Scientist: This site on nucleoside 2-deoxyribosyltransferase, from the Rhizobium/Agrobacterium group, mixes exposed phenylalanines with charged and polar side chains. How does a minibinder cover the greasy patches while satisfying the groups around them?

The target is: MDINEAAKDNFQDETEQPLIFVGGPIQHAIVGSGMVERAESPIRKIHFMVQTFDFPFVSAHVAEAFGEMTNSFSPDEVTHRDYNWMRQCNLFMAVLPSDEDGRLIRTDGTHIELGWAAALGKPIIILAHSDAHSQLSHLVKGLSTVANCAIVPLERVVERSEILRQAIVDRLGAGGFAKREELIEN

The starting binder is: MKVYVSEKDGIRVVRTEDGSWKLVEYRSEGKRRYLAVDKNGIARQISEEQADELEEILEAAEREAEREAR

Co-folded model of the target and the binder:
């Protein structure tokens, strides 16, 4: 049995929706690290919202099975995977959460991906807690001067998910749900 | 091809050994939610009925592969 053939009719016919690349720090997202009460991490909540809005998406969190497969991938594989996703996506969403002390969680990989998204002309949503805004680098705070980018308060999105849905619509523009970039073959 | 099942932190994953397909099941807001993840890593929300079908497809492929193994 060819799983890809058997699955296509049931699971891949949603080609009209824009593809969202959801990024953010992986180790913190796995979870439960430092969290006594099993509170859902912000990144997990964002994945739930994107799913509820019925957008197709890619993310390292899902590809690495929320940690189950994280050590199964080499740096070369991760870099090629994420860059291919960046070229394919219609929007990059960078989740930049804070820890329990209100400190922005550092993530070099997501910042590299922000640079790729900006250079490739992808719409960008940055989700960060309002109290952490002063901790963002100058290049993140000023990204909207050179890219189609909005910084959206993560705590407001968690409280009211429609804020995120509207931000996605705004970045994609009227009728912008229909296209994804083609893969570049060089 | 083998199929692996894992569950951690309330997230259940059924995947092929080669990673060509995954079913991801988790709870949020008291509801079970399901993602089908294709060979390119693209995740799409699916219904519980579709999730049952996907898991059945993966298990059938495992049975076929085991029958054909050398």
């Amino acid at each position: 049995m060819d799983i890809n053939e058997a699955a296509k009719d049931n699971f891949q016919d949603e080609t009209e929706q824009p593809l969202i690349f959801v990024g953010g720090p992986i180790q913190h997202a796995i979870v439960g690290s430092g969290m006594v009460e099993r509170a859902e991490s912000p990144i997990r909540k964002i994945h739930f919202m994107v799913q509820t809005f019925d957008f197709p998406f890619v993310s390292a969190h899902v590809a690495e099975a929320f940690g189950e497969m994280t050590n199964s991938f080499s740096p070369d594989e991760v870099t090629h995977r994420d860059y291919n996703w960046m070229r394919q996506c219609n929007l990059f969403m960078a989740v930049l959460p804070s820890d329990e002390d209100g400190r922005l969680i550092r993530t070099d990989g997501t910042h590299i991906e922000l640079g790729w998204a900006a250079a490739l002309g992808k719409p960008i949503i940055i989700l960060a807690h309002s109290d952490a805004h002063s901790q963002l680098s100058h290049l993140v705070k000023g990204l909207s001067t050179v890219a189609n980018c909005a910084i959206v308060p993560l705590e407001r999105v968690v409280e009211r998910s429609e804020i995120l849905r509207q931000a996605i619509v705004d970045r994609l523009g009227a009728g912008g749900f229909a296209k994804r970039e083609e893969l570049i073959e060089n | 091809m083998k199929v692996y099942v894992s569950e951690k932190d309330g997230i259940r994953v059924v995947r092929t050994e080669d990673g060509s397909w995954k079913l991801v099941e988790y709870r949020s807001e008291g509801k079970r939610r399901y993602l089908a993840v294709d060979k390119n890593g693209i995740a799409r929300q699916i219904s519980e009925e579709q999730a049952d079908e996907l898991e059945e497809i993966l298990e059938a492929a495992e049975r076929e592969a085991e029958r054909e193994a050398r």

Colleague: All the structures and outcomes here are computed predictions, not laboratory measurements. The binder meets the site with a sheet and a helix. Each mutant changes the binder and is compared with the baseline, the best design so far.

Scientist: Then rate L35E+A60P as a modification to binding.

Colleague: Very harmful, the prediction says. Binder L35, on the fourth strand, rests against target Q51 and F57, while helical A60 only grazes target M1. The mutant cannot be placed reliably. Burying a charge could be responsible, as could disrupting the helix with proline.

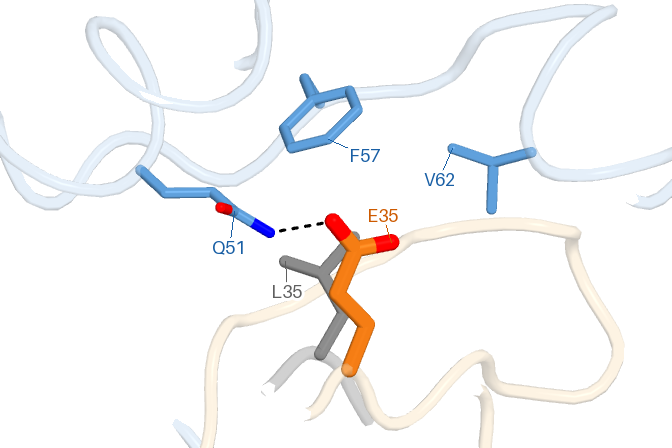
L35E near target Q51, F57 and V62, with the old side chain gray, the new one orange and target residues blue. In every panel, a dashed line is a polar contact in that particular model; the description keeps to bonds found in a majority of the models.

Scientist: Would you expect S20D+L35V to help the binder engage?

Colleague: No, predicted engagement seems unaffected, so the baseline stays. The shorter valine keeps target Q51 but loses F57, and loop position 20 remains marginal. A smaller nonpolar residue appears tolerable at 35.

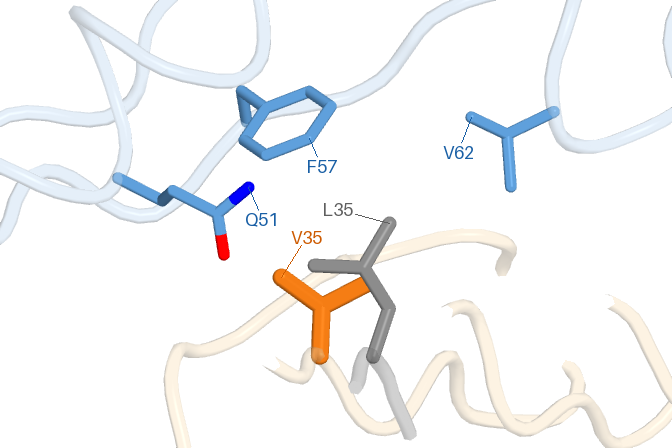
L35V beside target Q51, F57 and V62.

Scientist: Is binding enhanced by R15N+L35E?

Colleague: No, it is predicted to be greatly diminished, with no dependable binding arrangement. Asparagine cannot reproduce the salt bridge from R15, on the second strand, to target E68. Still, glutamate at 35 has now fared badly with different partners, suggesting that charge is unwelcome beside target F57.

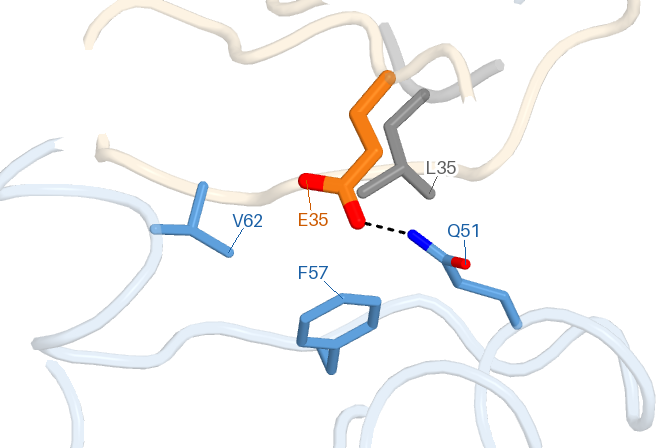
L35E with target Q51, F57 and V62.

Scientist: Is Y26M+K39Q favorable or unfavorable?

Colleague: Strongly favorable in the prediction, and it becomes the baseline. On the third strand, Y26 touches target F48 and hydrogen-bonds to Q51; methionine gives up Q51 and lies against H47 and F48. In a loop, K39 hardly reaches target N4, whereas glutamine hydrogen-bonds to it. Binder K22 also gains target A63 and A65. The credit cannot be divided between the changes.

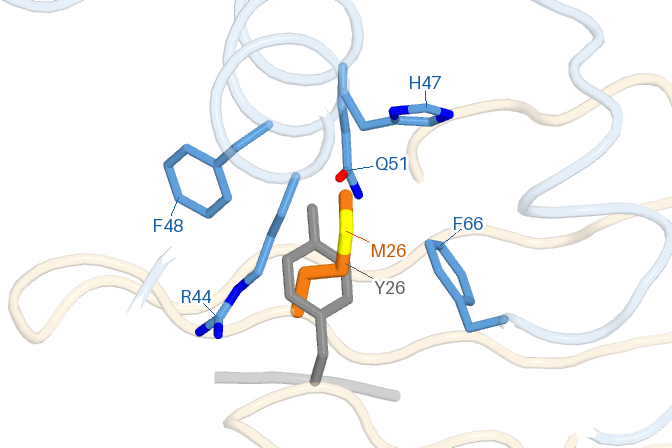
Y26M among target R44, H47, F48, Q51 and F66.

Scientist: How would you rate R27E+S28Q?

Colleague: Harmful to predicted binding, so it is dropped. At the third strand's end, binder R27 loses its backbone hydrogen bond to target R44. Glutamine at 28 still touches target F48 but lacks serine's hydrogen bond to E40. Those polar losses may explain it.

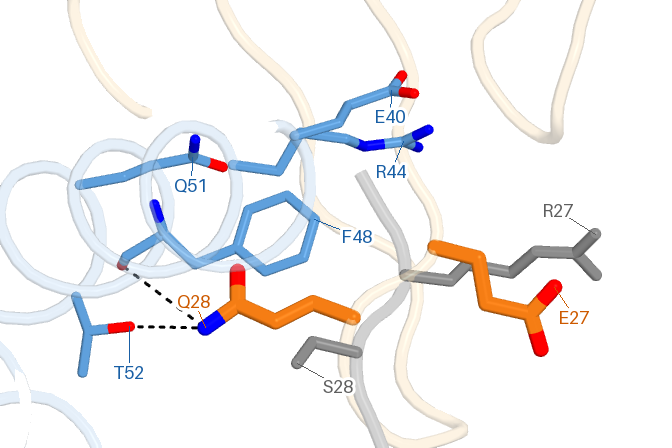
R27E+S28Q near target E40, R44 and F48.

Scientist: Should R33L+Q50F help engagement?

Colleague: No, it is expected to hinder it, and the baseline holds. On the fourth strand, leucine keeps arginine's contacts with target F48 and Q51 but cannot hydrogen-bond to T52. In the helix, position 50 leaves target F11 for A6 and N10, and binder L54 loses F11 too. The extra hydrophobicity apparently does not make up for this.

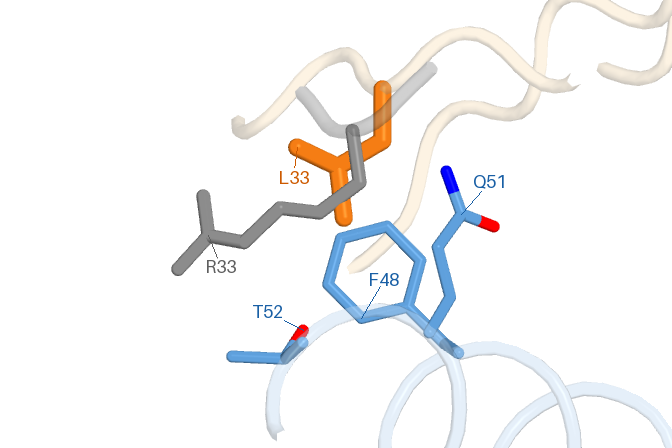
R33L beside target F48, Q51 and T52.

Scientist: Does I11K+E64K enhance binding?

Colleague: No, predicted binding falls sharply. Binder I11, on the second strand, nestles against target R44 and F66. Lysine loses that fit and puts a positive charge near the arginine, so repulsion is a plausible cause. Helix position 64 also largely loses target M1.

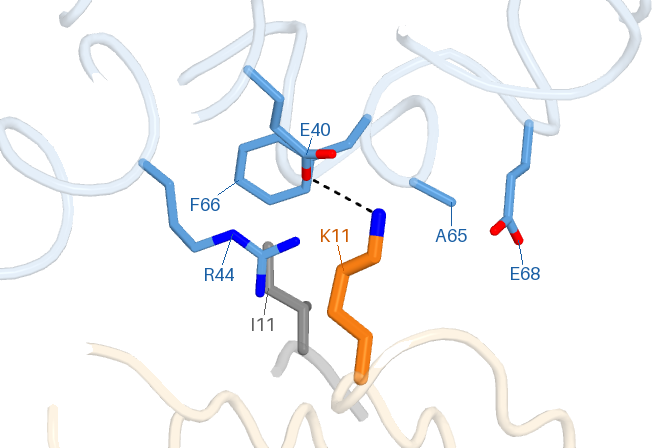
I11K near target R44, F66 and E68.

Scientist: Which way does R33Y+D38E go?

Colleague: It is strongly unfavorable in the model. Tyrosine keeps target F48 but loses Q51 and the hydrogen bond to T52. Further along that strand, D38 hydrogen-bonds to target Q12, which the longer glutamate scarcely reaches. Either loss could matter, and neither change is kept.

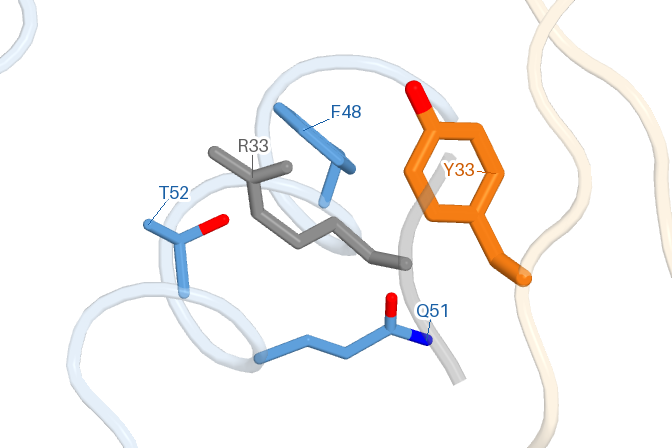
R33Y with target F48, Q51 and T52.

Scientist: Rate M26N+E53I for binding.

Colleague: Most likely neutral, by prediction, so the baseline stands. Asparagine gives up methionine's contact with target H47 and only brushes F48. In the helix, isoleucine keeps target F11 and adds N10. Either these offset each other or methionine's packing is not essential.

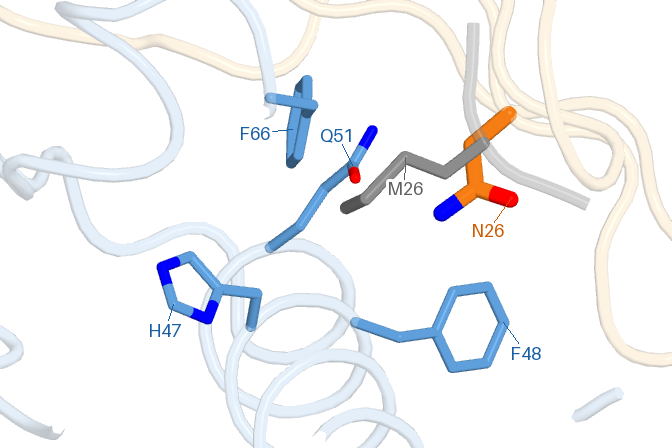
M26N near target H47, F48, Q51 and F66.

Scientist: Would you expect W21R+Q45S to help?

Colleague: Yes, it is predicted to help, and it becomes the baseline. Yet W21, on the third strand, covers target I3, A7 and F11 and hydrogen-bonds to N4, while arginine finds no lasting partner. On the fifth strand, serine gives up glutamine's hydrogen bonds to target D54 and the Q51 backbone. The contacts do not explain this gain.

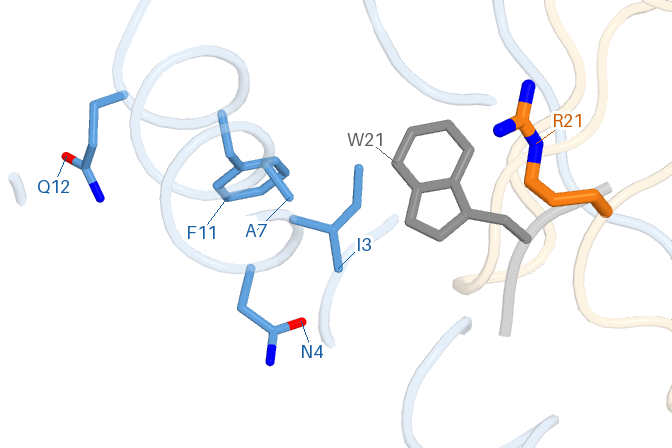
W21R near target I3, N4, A7 and F11.

Scientist: Is binding enhanced by V24R+A43I?

Colleague: No, the predicted loss is large, and the mutant's position is uncertain. Binder V24, on the third strand, skims target F66. A43, on the fifth, touches target F57 and pairs with it backbone to backbone. A branched side chain might crowd that pairing, or arginine might suit the aromatic neighborhood poorly.

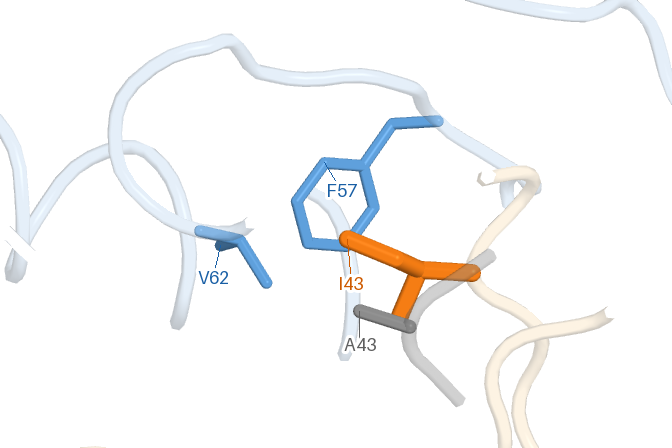
A43I beside target F57 and V62.

Scientist: Is R15E+I42Y favorable or unfavorable?

Colleague: Strongly unfavorable, as modelled. Tyrosine, on the fifth strand, keeps isoleucine's contacts with target L19 and V58 and adds a hydrogen bond to Q88. Glutamate at 15 keeps target M69 and bonds to the E68 and M69 backbone. But the binder shifts, and its Q39 loses the bond to target N4. The new bonds may come at the expense of overall fit.

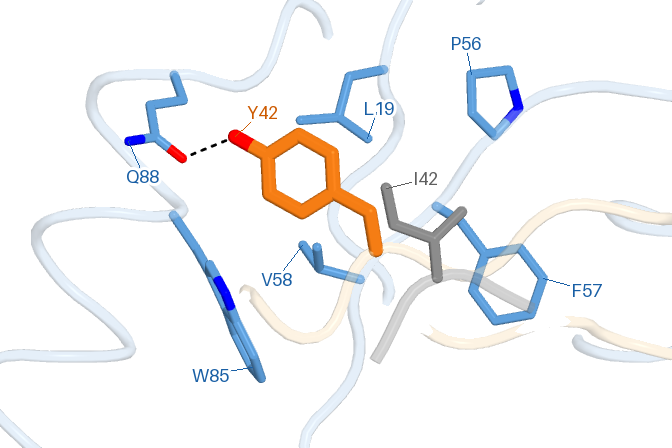
I42Y among target L19, V58, W85 and Q88.

Scientist: How does G41F+I42F rate?

Colleague: Very harmful to predicted binding. Where G41 makes only glancing contact, phenylalanine reaches target A63, F73, R81 and W85, and position 42 keeps L19 and V58. However, backbone hydrogen bonds vanish from binder Y34 to target Q51 and from binder N40 to target W85. The rings may be too bulky for the sheet to sit properly.

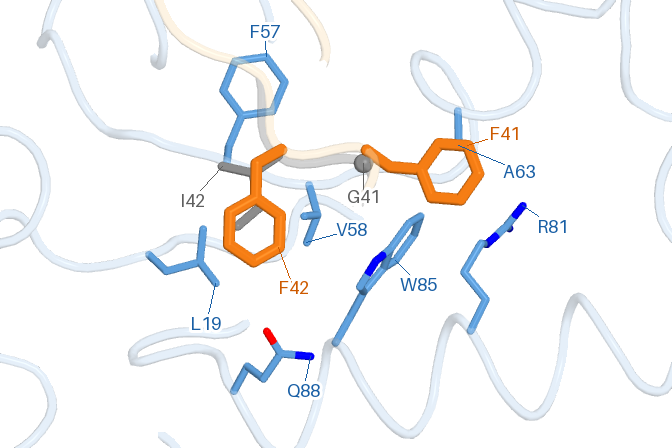
G41F+I42F near target L19, V58, A63, R81 and W85.

Scientist: Should D9L+L35R help the binder engage?

Colleague: No, it is expected to hinder engagement severely, and no reliable complex emerges. Loop residue D9 normally makes a backbone hydrogen bond to target R44, which leucine might disturb. Arginine at 35 fares as glutamate does, suggesting that neither charge suits the spot, though each comes with another change.

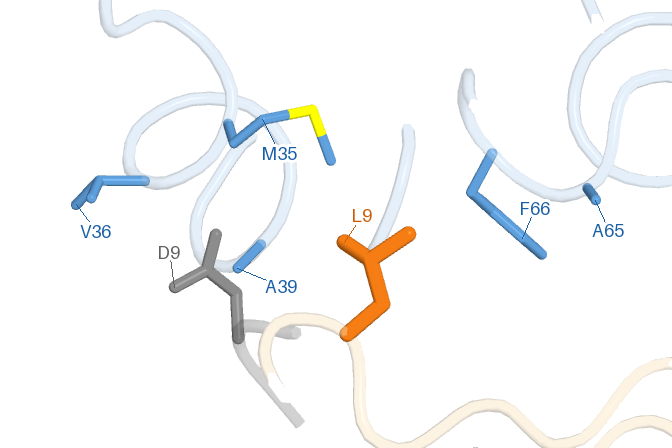
D9L, laid onto the earlier design's pose, near target M35, V36, A39, A65 and F66.

Scientist: Does E29A+Y34M enhance binding?

Colleague: No, predicted binding is diminished, and the baseline stays. Loop position 29 goes from no stable contact to grazing target E40, and methionine preserves tyrosine's backbone hydrogen bond to target Q51. These contacts leave the decline unexplained.

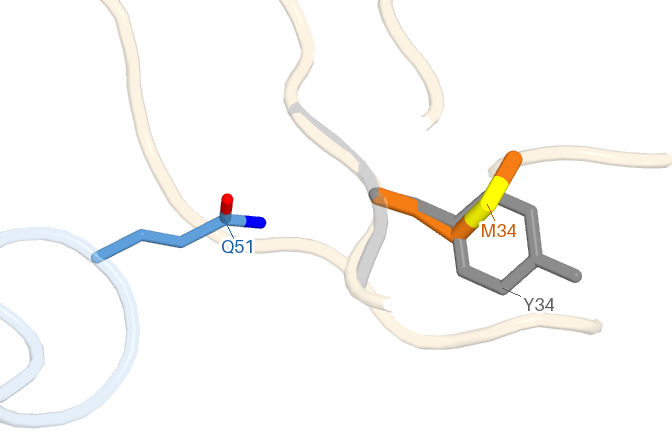
Y34M beside target Q51.

Scientist: Which way does S28E+R33Y go?

Colleague: It is favorable in the prediction, and becomes the baseline. Glutamate keeps serine's contact with target F48 and adds a salt bridge to R44. Tyrosine retains target F48 and Q51, while binder M26 moves from target H47 and F48 to R44 and F66. The salt bridge is a plausible contributor. R33Y also appears in a much poorer mutant, so its partner change or the background evidently matters.

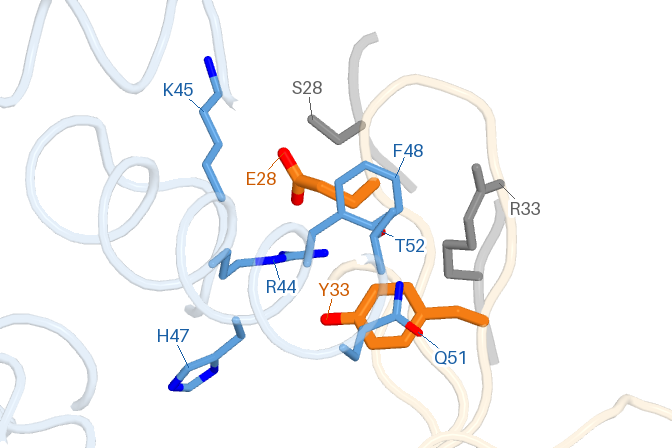
S28E+R33Y near target R44, K45, F48 and Q51.

Scientist: Rate K8R+N40H as a modification.

Colleague: Neutral for predicted binding, so it is not kept. On the first strand, arginine replaces an unengaged lysine, forming a salt bridge with target E40 and a hydrogen bond to the F66 backbone. Histidine preserves the backbone bond from position 40 to target W85. Exposed polar contacts may gain little over contact with water.

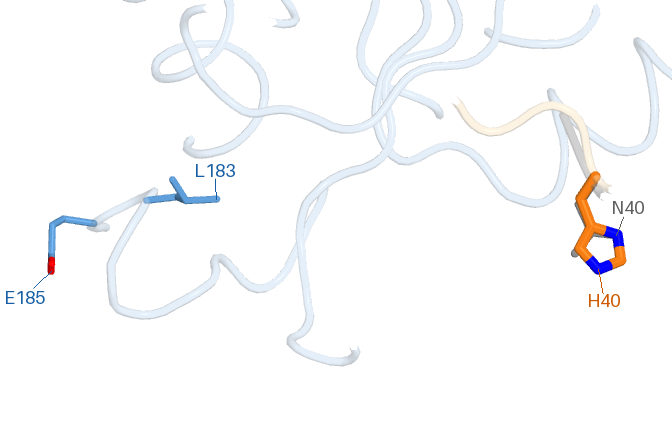
N40H with target L183 and E185.

Scientist: So which design is best overall?

Colleague: The one carrying W21R+Y26M+S28E+R33Y+K39Q+Q45S. It is predicted to bind far better than the start, with a confidently modelled interface.

Its sequence is: MKVYVSEKDGIRVVRTEDGSRKLVEMREEGKRYYLAVDQNGIARSISEEQADELEEILEAAEREAEREAR

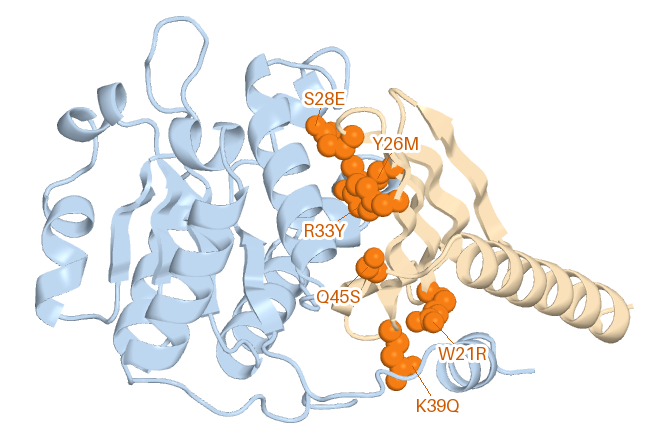
The whole final complex, with the target pale blue, the binder pale orange and side chains that differ from the start as orange spheres.

Scientist: What does this target want from a binder?

Colleague: The predictions favor a closely seated sheet with modest nonpolar side chains: binder I11 against target R44 and F66, L35 against Q51 and F57, and I42 against L19 and V58. They favor keeping G41 and A43 small, preserving the backbone pairing with target F57. Binder I46, Q50 and L54 cover target F11, while L58 and A61 cover I3.

Around that core, they favor a glutamate at binder 28 to meet target R44, a tyrosine at 33 over F48 in that setting, and a glutamine at 39 beside N4. Positions 21 and 26 need not be aromatic.

Since the changes come in pairs, individual roles remain inferences. With that caution, the predictions argue against charge at binder 35, a positive charge at 11, added bulk at 41 through 43, and extra contacts that unseat the sheet.